Researcher: The target is a DUF3168 domain-containing protein from Streptomyces, possibly just one domain of it: MPPVFPDVEAMVIDFLRDRLPNGVEFGTFVPHEYDGANPFVVVHRIGGFMNWPALDNATVEIEVWSDSREHGHDVAQLVVSELMGTRLTGQPFARVVVIAGLVYMVEDVTELSQWVSTYQISVRPERG
The starting binder is a nanobody, numbered sequentially along its chain: EVQLVESGGGLVQAGGSLRLSCVASGIGANVDFMAWYRQPPGNERDWVATILRSLTMYADSVKGRFTVSRDNAKNTLYLQMNSLEPEDTATYYCWDVFKDIWGQGTLVTVSS

Folding the sequences together gives this model.
């Protein structure tokens, strides 16, 4: 049977949702009417490479959106802390490496705040 | 090392108010990143409120009635509960998000 790799974006979203407190929202894009009141974590796979058939090494960008630089930073620090493995039990990834630490941006049109970080996240196949 | 102790629960009539406290103690204790959850009798824990320093977020069922706050000098987290309803009856727990530590809980009973 050929290996099948999991959807890394979904996997990261589920991991973070289980570890971050309720109130923080997650997805692969912000809703079109997003106002920034509740922090929103966007997970994008932006690239990567495969070590076929053993590993999928995804390049994953995570954006923390909100209406406040300070609130966004606090949530973004939680995201970094969870992905870097402060709690080791139950984490599903073969490896997580920070490619770029937190960078602050302001979205041009909405002026909403963004804290962006980038990771290499390696996953094993679901069947293999 | 860090311990959380909730207090302030009790019996209150519907429409009444109650303030819960959660005291964090031990080396490295703080109340910067905290949440309140509750467990109604015979049910799973439900989210009530989250406080991440100055950011506060509430479950829809309690928004406008409950207020979370903290006193950093006392390492104490508070939950002010107003306009209580029988559906608010539960054991209330505080949770330290970074340390993944729960308190023992404090029982709130709201009579009709």
């Amino acid at each position: 049977m050929p290996p099948v790799f999991p959807d890394v974006e979904a996997m990261v979203i589920d991991f973070l949702r289980d570890r971050l407190p309720n109130g923080v929202e997650f997805g692969t894009f912000v809703p079109h009417e997003y106002d920034g009141a509740n922090p929103f974590v966007v997970v994008h796979r932006i690239g990567g490479f495969m070590n076929w058939p053993a590993l999928d090494n995804a390049t994953v960008e995570i954006e923390v959106w909100s209406d406040s630089r300070e609130h966004g930073h606090d949530v973004a620090q939680l995201v970094v802390s969870e992905l870097m493995g402060t709690r080791l039990t139950g984490q599903p990834f073969a490896r997580v490496v920070v490619i770029a630490g937190l960078v602050y941006m302001v979205e041009d049109v909405t002026e909403l705040s963004q804290w962006v970080s980038t990771y290499q996240i390696s996953v094993r196949p679901e069947r293999g | 090392e860090v311990q959380l102790v909730e207090s302030g629960g009790g019996l209150v009539q519907a429409g009444g108010s109650l303030r819960l406290s959660c005291v964090a103690s031990g080396i490295g204790a703080n109340v910067d990143f905290m949440a309140w959850y509750r467990q109604p009798p015979g049910n799973e824990r439900d989210w009530v409120a989250t406080i991440l320093r100055s950011l506060t977020m509430y479950a829809d069922s309690v928004k406008g009635r409950f207020t979370v706050s903290r006193d950093n000098a006392k390492n104490t987290l508070y939950l002010q509960m107003n306009s209580l309803e029988p559906e608010d009856t539960a054991t209330y727990y505080c949770w330290d998000v970074f340390k993944d530590i729960w308190g023992q809980g404090t029982l709130v009973t709201v009579s009709s």
Where do they meet?

Modeller: The target offers a loop carrying Pro21, Asn22 and Gly23, a helix carrying His71, Asp74 and Leu78, and two further loop residues, Pro39 and Arg87. The nanobody covers these with its three binding loops, the CDRs, and with framework residues Tyr37 and Trp47. All structures and binding changes here are computational predictions, not observations.

Researcher: What happens with leucine in place of Phe33, in CDR1, and asparagine in place of Phe98, in CDR3?

Modeller: The modelled interface deteriorates sharply. Both rings lie against the target's Leu78, with Phe33 also reaching Asp74 and Phe98 reaching Ser81. Without them the nanobody cannot be placed reliably. Uncovering the hydrophobic Leu78 may be the cost, but this step cannot separate the substitutions.

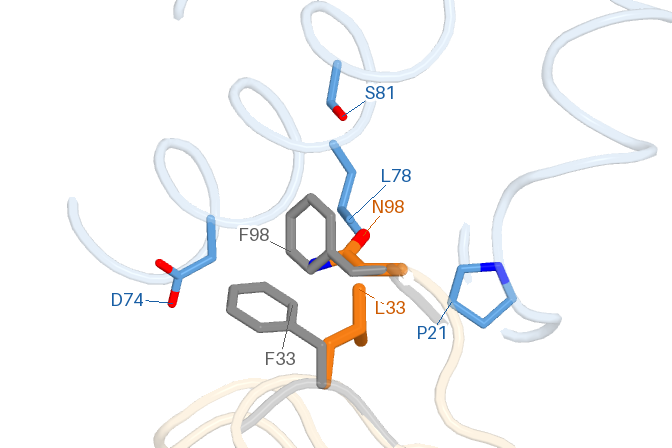
Leu33 and Asn98, overlaid on the earlier pose near Pro21, Asp74, Leu78 and Ser81, with old side chains gray, new ones orange and target residues blue. Throughout, dashed lines are the polar contacts of just the one model drawn; the text counts only contacts that most of the models share.

Researcher: And aspartate in place of Phe98, alone?

Modeller: It is predicted to be harmless, though no gain, so the starting design remains the running best. Aspartate only grazes the target's Leu78 and Arg87, while the backbone of the binder's Val97 gains a hydrogen bond to Arg87. That bond may offset the lost packing, or the ring may contribute little.

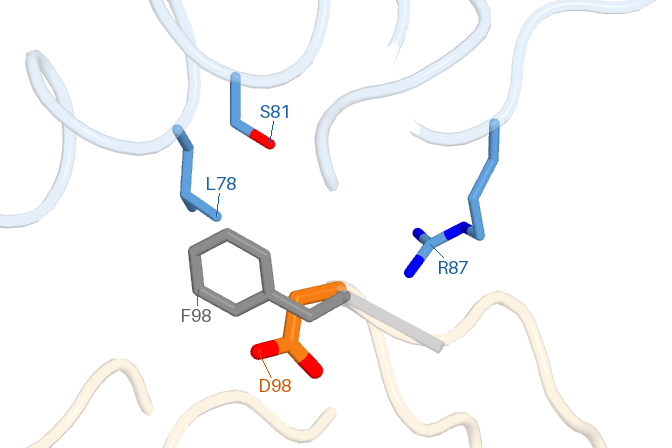
Aspartate in place of Phe98, with target residues Leu78, Ser81 and Arg87.

Researcher: What about isoleucine in place of Val97, also in CDR3?

Modeller: That comes out far behind in the prediction. Valine touches both Pro21 and Leu78 of the target, bridging loop and helix, whereas the isoleucine variant has no dependable pose. The chemistry is so similar that I suspect there is no room for an extra carbon.

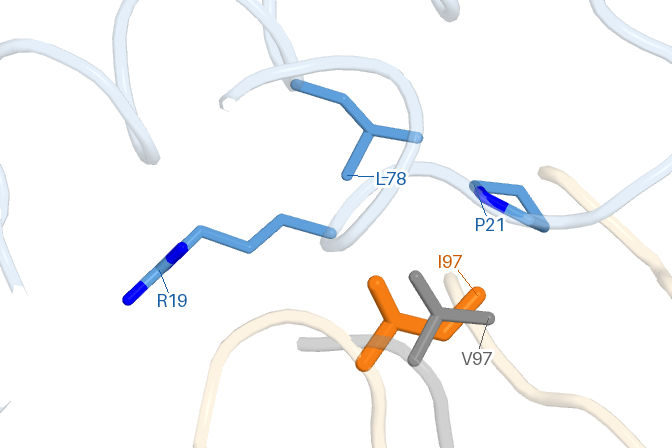
Isoleucine in place of Val97, with target residues Arg19, Pro21 and Leu78.

Researcher: In CDR2, how does phenylalanine in place of Met57 fare?

Modeller: It is predicted to be very harmful. Methionine rests against the target's Gly23, and with phenylalanine the binding arrangement becomes uncertain. Glycine has no side chain, so the surface there is backbone, which a flexible chain may follow better than a rigid ring.

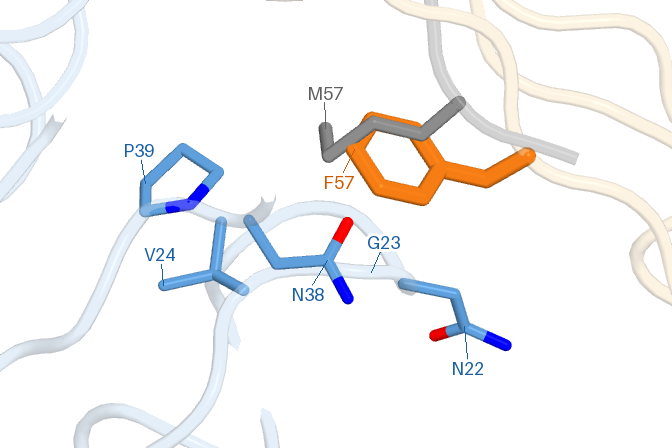
Phenylalanine in place of Met57, with target residues Asn22, Gly23, Val24, Asn38 and Pro39.

Researcher: Staying in CDR2, what does isoleucine in place of Arg53 do?

Modeller: The modelled interface improves, and this becomes the running best. Arginine's packing and salt bridge with the target's Asp74 give way to a hydrogen bond from the backbone of Ile53. In the binder, Leu52 now packs against Asp74, and Ser54 adds a backbone hydrogen bond to it and touches the target's Glu70. The loop seems to settle against the helix in a way that outweighs the charge pair.

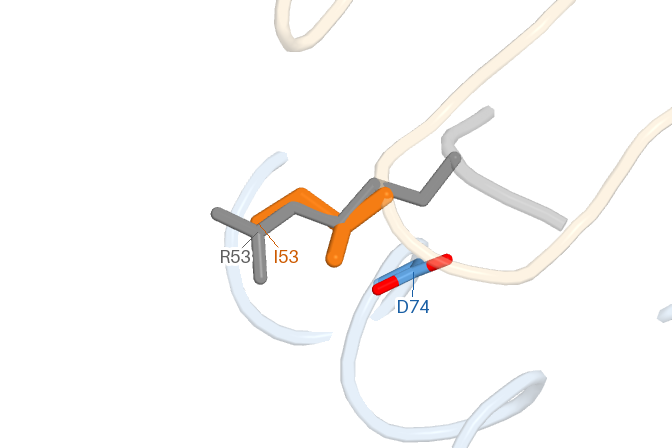
Isoleucine in place of Arg53, with the target's Asp74.

Researcher: With Ile53 carried forward, what about aspartate in place of Met57?

Modeller: The variant falls well behind in the prediction and has no reliable pose. In the running best, methionine touches the target's Pro39 as well as Gly23. A short, charged side chain probably cannot cover that surface. Together with the phenylalanine result, this suggests a need for both flexibility and nonpolar character.

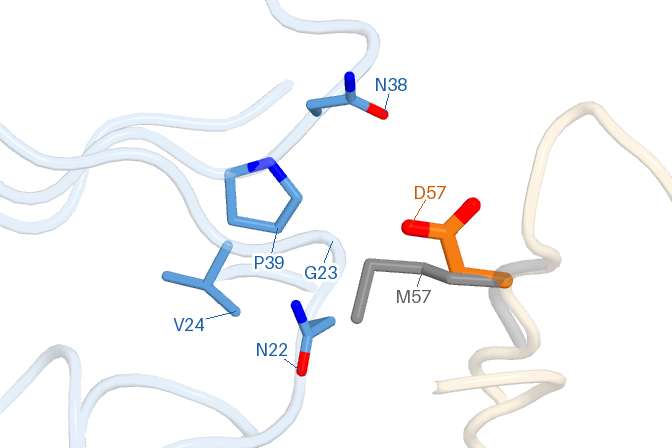
Aspartate in place of Met57, overlaid on the earlier pose near target residues Asn22, Gly23, Val24, Asn38 and Pro39.

Researcher: And leucine in place of Ser54, in the same loop?

Modeller: The modelled interface deteriorates badly. Serine sits against the target's Glu70, with its backbone bonded to Asp74, and the leucine variant cannot be confidently positioned. A branched, wholly nonpolar side chain may suit this acidic spot poorly, though the contacts do not establish that.

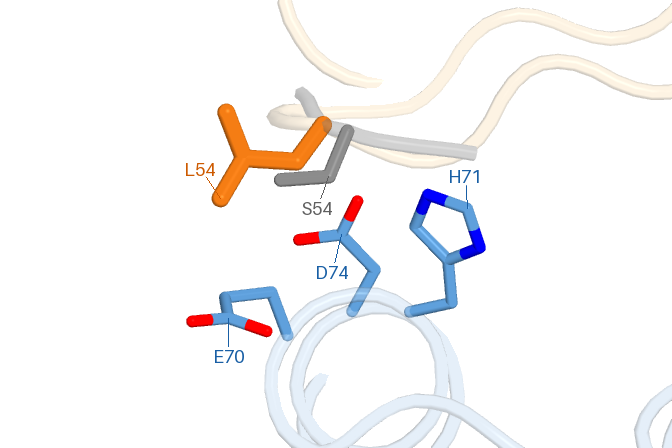
Leucine in place of Ser54, with target residues Glu70, His71 and Asp74.

Researcher: What follows from valine in place of Trp95, in CDR3?

Modeller: The prediction puts it far behind. Tryptophan packs against the target's Pro21, a favorable pairing of aromatic and proline rings, while valine makes no lasting contact. The binder's Phe33 also loses Asp74, and Val97 loses Leu78, so the large ring probably supports its neighbors too.

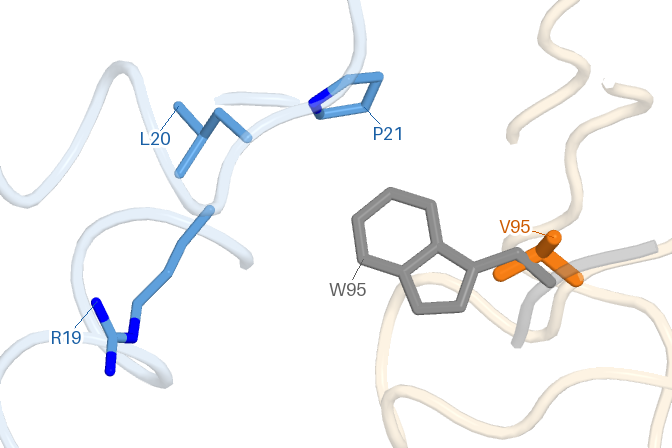
Valine in place of Trp95, with target residues Arg19, Leu20 and Pro21.

Researcher: How about arginine in place of Leu52, in CDR2?

Modeller: That is predicted to be strongly harmful. Leucine lies against the target's Asp74 and Leu78, and arginine leaves no trustworthy pose. A positive charge near Asp74 might look attractive, but the position apparently needs compact hydrophobic packing.

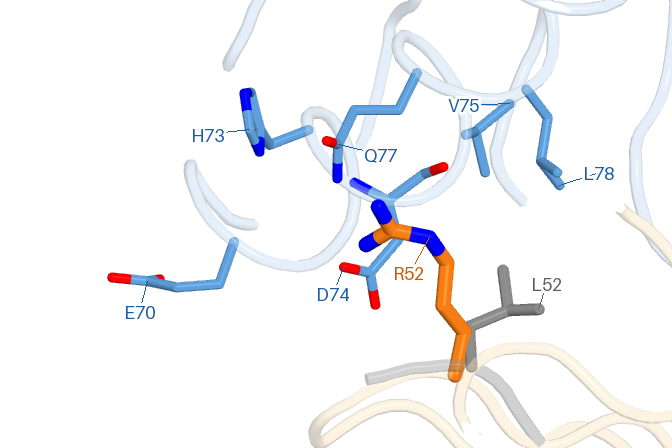
Arginine in place of Leu52, overlaid on the earlier pose near target residues including Asp74, Val75 and Leu78.

Researcher: What does tyrosine in place of Ser54 do?

Modeller: It comes out ahead in the prediction and becomes the running best. Tyrosine keeps the contact with the target's Glu70 and the backbone hydrogen bond to Asp74, and adds packing against Asp74. Size alone therefore cannot explain leucine's result. A flat ring with a polar tip may fit this acidic surface better.

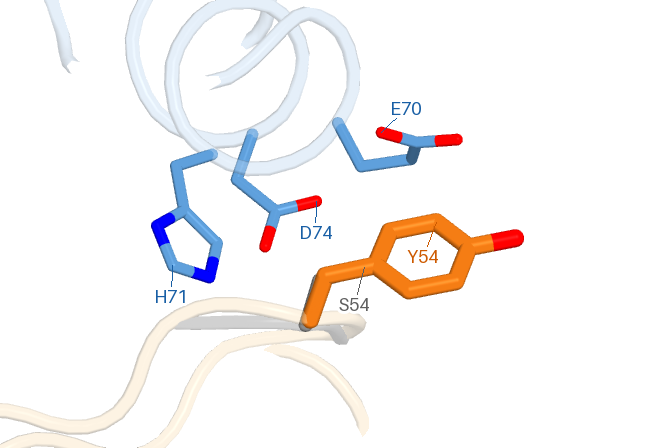
Tyrosine in place of Ser54, with target residues Glu70, His71 and Asp74.

Researcher: Keeping Ile53 and Tyr54, what about tyrosine in place of Leu55, next door?

Modeller: Here the modelled interface deteriorates greatly. Like leucine, tyrosine packs against the target's Pro39 and His71 and bonds to Asp74 through its backbone. It even adds a hydrogen bond to the backbone of the target's Gly23. However, the binder's Met57 loses Pro39 and Phe98 loses Gln77, so fitting the ring may shift other parts of the interface.

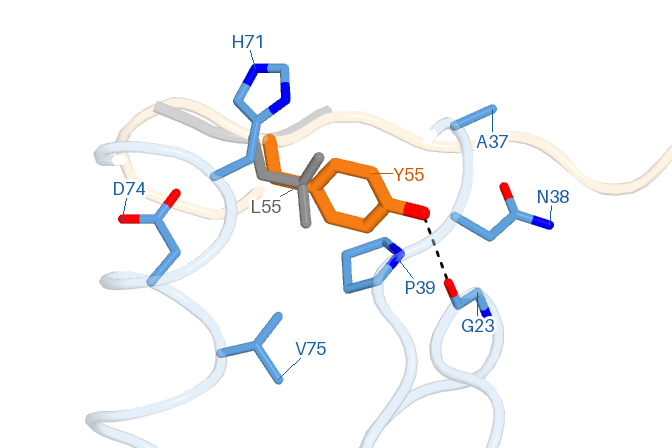
Tyrosine in place of Leu55, with target residues including Gly23, Pro39, His71 and Asp74.

Researcher: And methionine in place of Phe33 with glutamate in place of Leu55?

Modeller: The pair comes out far behind in the prediction, with no settled pose. It removes the ring from the target's Asp74 and Leu78 and puts a charge where leucine meets Pro39 and His71, close to the acidic Asp74. Either could be responsible.

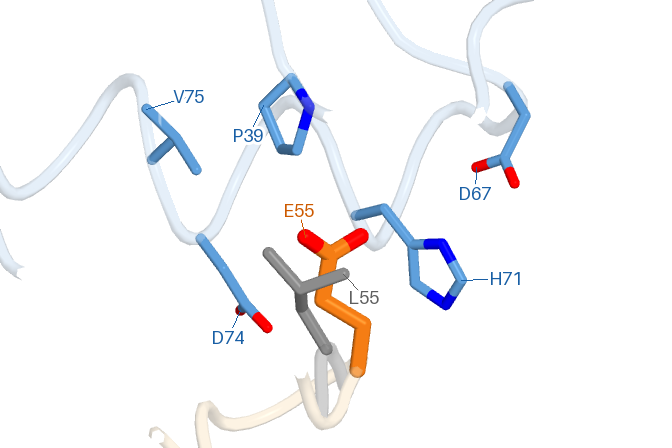
Glutamate in place of Leu55, overlaid on the earlier pose near target residues including Pro39, His71 and Asp74.

Researcher: What about leucine in place of Ile53 with aspartate in place of Leu55?

Modeller: Together they are predicted to be very harmful, and the placement is again uncertain. Ile53 meets the target's Asp74 through its backbone, which leucine could in principle also do. I am more suspicious of aspartate, which trades the nonpolar cover on Pro39 and His71 for a charge, but neither substitution is isolated.

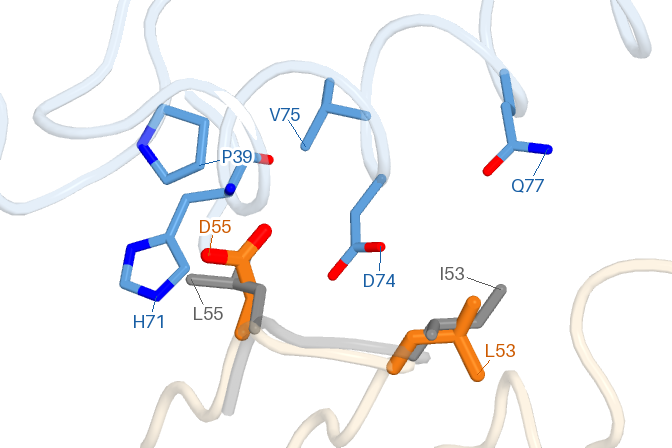
Leu53 and Asp55 of the binder, with target residues Pro39, His71, Asp74, Val75 and Gln77.

Researcher: How does tyrosine in place of Phe33 fare alongside proline in place of Leu55?

Modeller: The modelled interface deteriorates severely, and no convincing pose emerges. Proline lacks a backbone NH, so it could not donate the hydrogen bond that Leu55 makes to the target's Asp74. Tyrosine adds a hydroxyl to a ring lying against Asp74 and Leu78. Their shares of the loss are unknown.

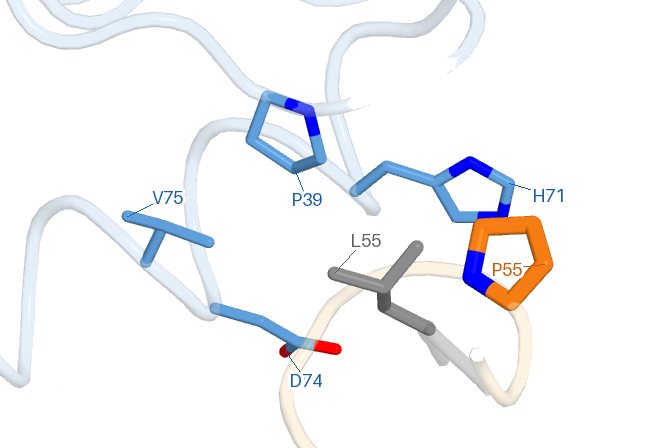
Proline in place of Leu55, overlaid on the earlier pose near target residues Pro39, His71, Asp74 and Val75.

Researcher: What does leucine in place of Phe33 do by itself?

Modeller: It comes out behind in the prediction. Where the ring covers the target's Asp74 and Leu78, leucine only brushes Leu78. The binder's Phe98 also loses Gln77 and Leu78, and new packing of Leu55 against Asp74 does not compensate. The ring's breadth seems to matter here.

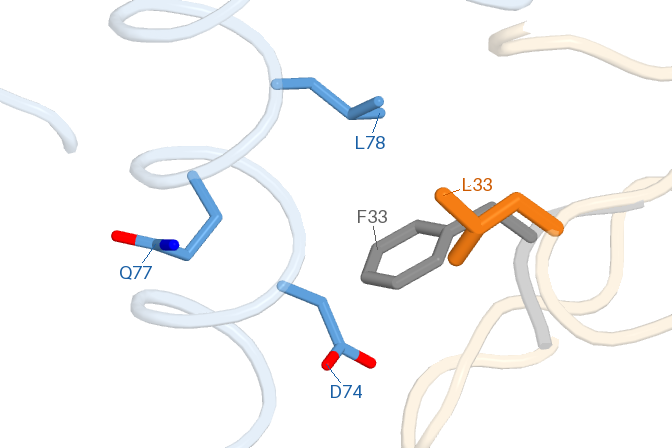
Leucine in place of Phe33, with target residues Asp74, Gln77 and Leu78.

Researcher: And aspartate in place of Leu52 with arginine in place of Lys99, in CDR3?

Modeller: That combination is predicted to be highly harmful, leaving the pose unresolved. Lys99 has no stable contact with the target, whereas Leu52 packs against Asp74 and Leu78. Aspartate there is the likelier cause, since it removes hydrophobic packing and brings like charges together, though the pairing prevents certainty.

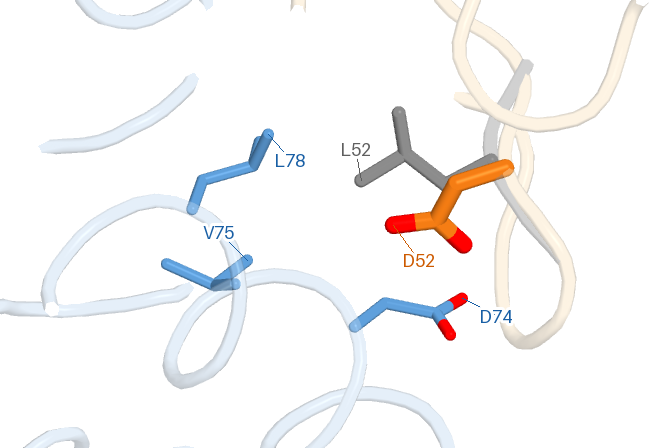
Aspartate in place of Leu52, overlaid on the earlier pose near target residues Asp74, Val75 and Leu78.

Researcher: What about methionine in place of Leu55?

Modeller: The modelled interface deteriorates. Methionine keeps the packing against the target's Pro39 and His71 and the backbone bond to Asp74, so the contacts do not explain the loss. Leucine's branched shape may simply fit more closely.

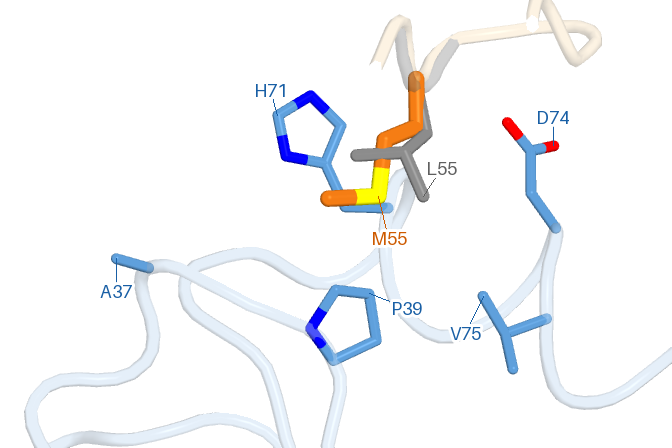
Methionine in place of Leu55, with target residues including Pro39, His71 and Asp74.

Researcher: What happens with asparagine in place of Ile53 and arginine in place of Phe98?

Modeller: The pair comes out ahead in the prediction and becomes the running best. Asparagine packs against and hydrogen-bonds to the target's Asp74, where isoleucine offers only its backbone. Arginine gives up the ring's packing on Gln77, Leu78 and Ser81, and just skims Leu78 and Arg87.

The binder's Tyr37 and Thr50 gain hydrogen bonds to the backbone of the target's Asn22, and Leu52 shifts from Asp74 to Pro21. Tyr54 loses its Glu70 contact and its backbone bond to Asp74. The nanobody seems to lean toward the target's loop, but neither substitution can take the credit alone.

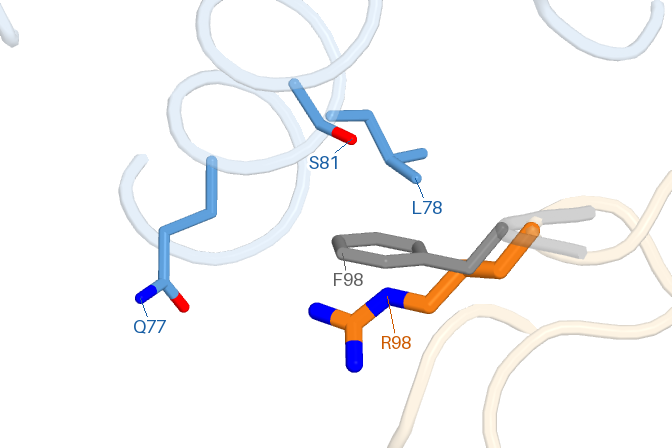
Arginine in place of Phe98, with target residues Gln77, Leu78 and Ser81.

Researcher: Which design is best overall?

Modeller: The one carrying Asn53, Tyr54 and Arg98, which is far ahead of the start in the prediction and has a confidently modelled interface: EVQLVESGGGLVQAGGSLRLSCVASGIGANVDFMAWYRQPPGNERDWVATILNYLTMYADSVKGRFTVSRDNAKNTLYLQMNSLEPEDTATYYCWDVRKDIWGQGTLVTVSS

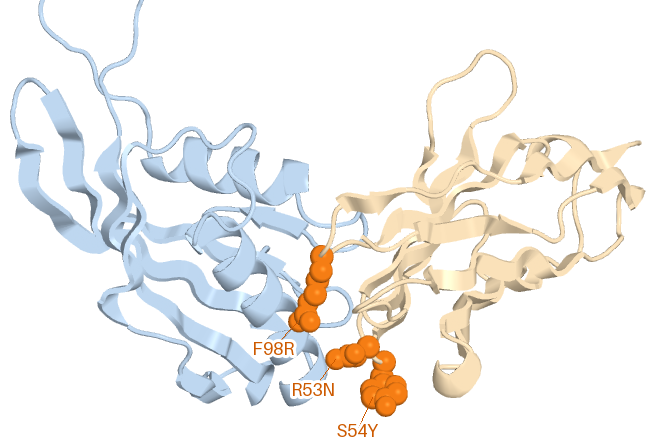
The whole final complex, target pale blue and binder pale orange, with side chains that differ from the start as orange spheres.

Researcher: So what does this target want from a binder?

Modeller: The predictions favor closely fitted hydrophobic cover over the target's Pro21 and Leu78, supplied by the binder's large rings at Phe33 and Trp95 and its compact Leu52 and Val97. They also favor leucine at binder position 55, against Pro39 and His71, and flexible methionine at 57, against Gly23. The binder's Tyr37, Trp47 and Thr50 hold the Pro21 to Gly23 loop, and Asp100 pairs with the target's Arg87, though no step tests these four.

At the target's Asp74, neutral hydrogen bonding from binder position 53 is favored over the original salt bridge. Tyrosine is preferred to serine or leucine at 54, although it has no steady contact in the final model, and position 98 tolerates a charged side chain. The predictions argue against shrinking the rings at 33 and 95, adding bulk at 55, 57 or 97, and placing charges at 52, 55 or 57, with the evidence on charge at 55 coming only from paired substitutions.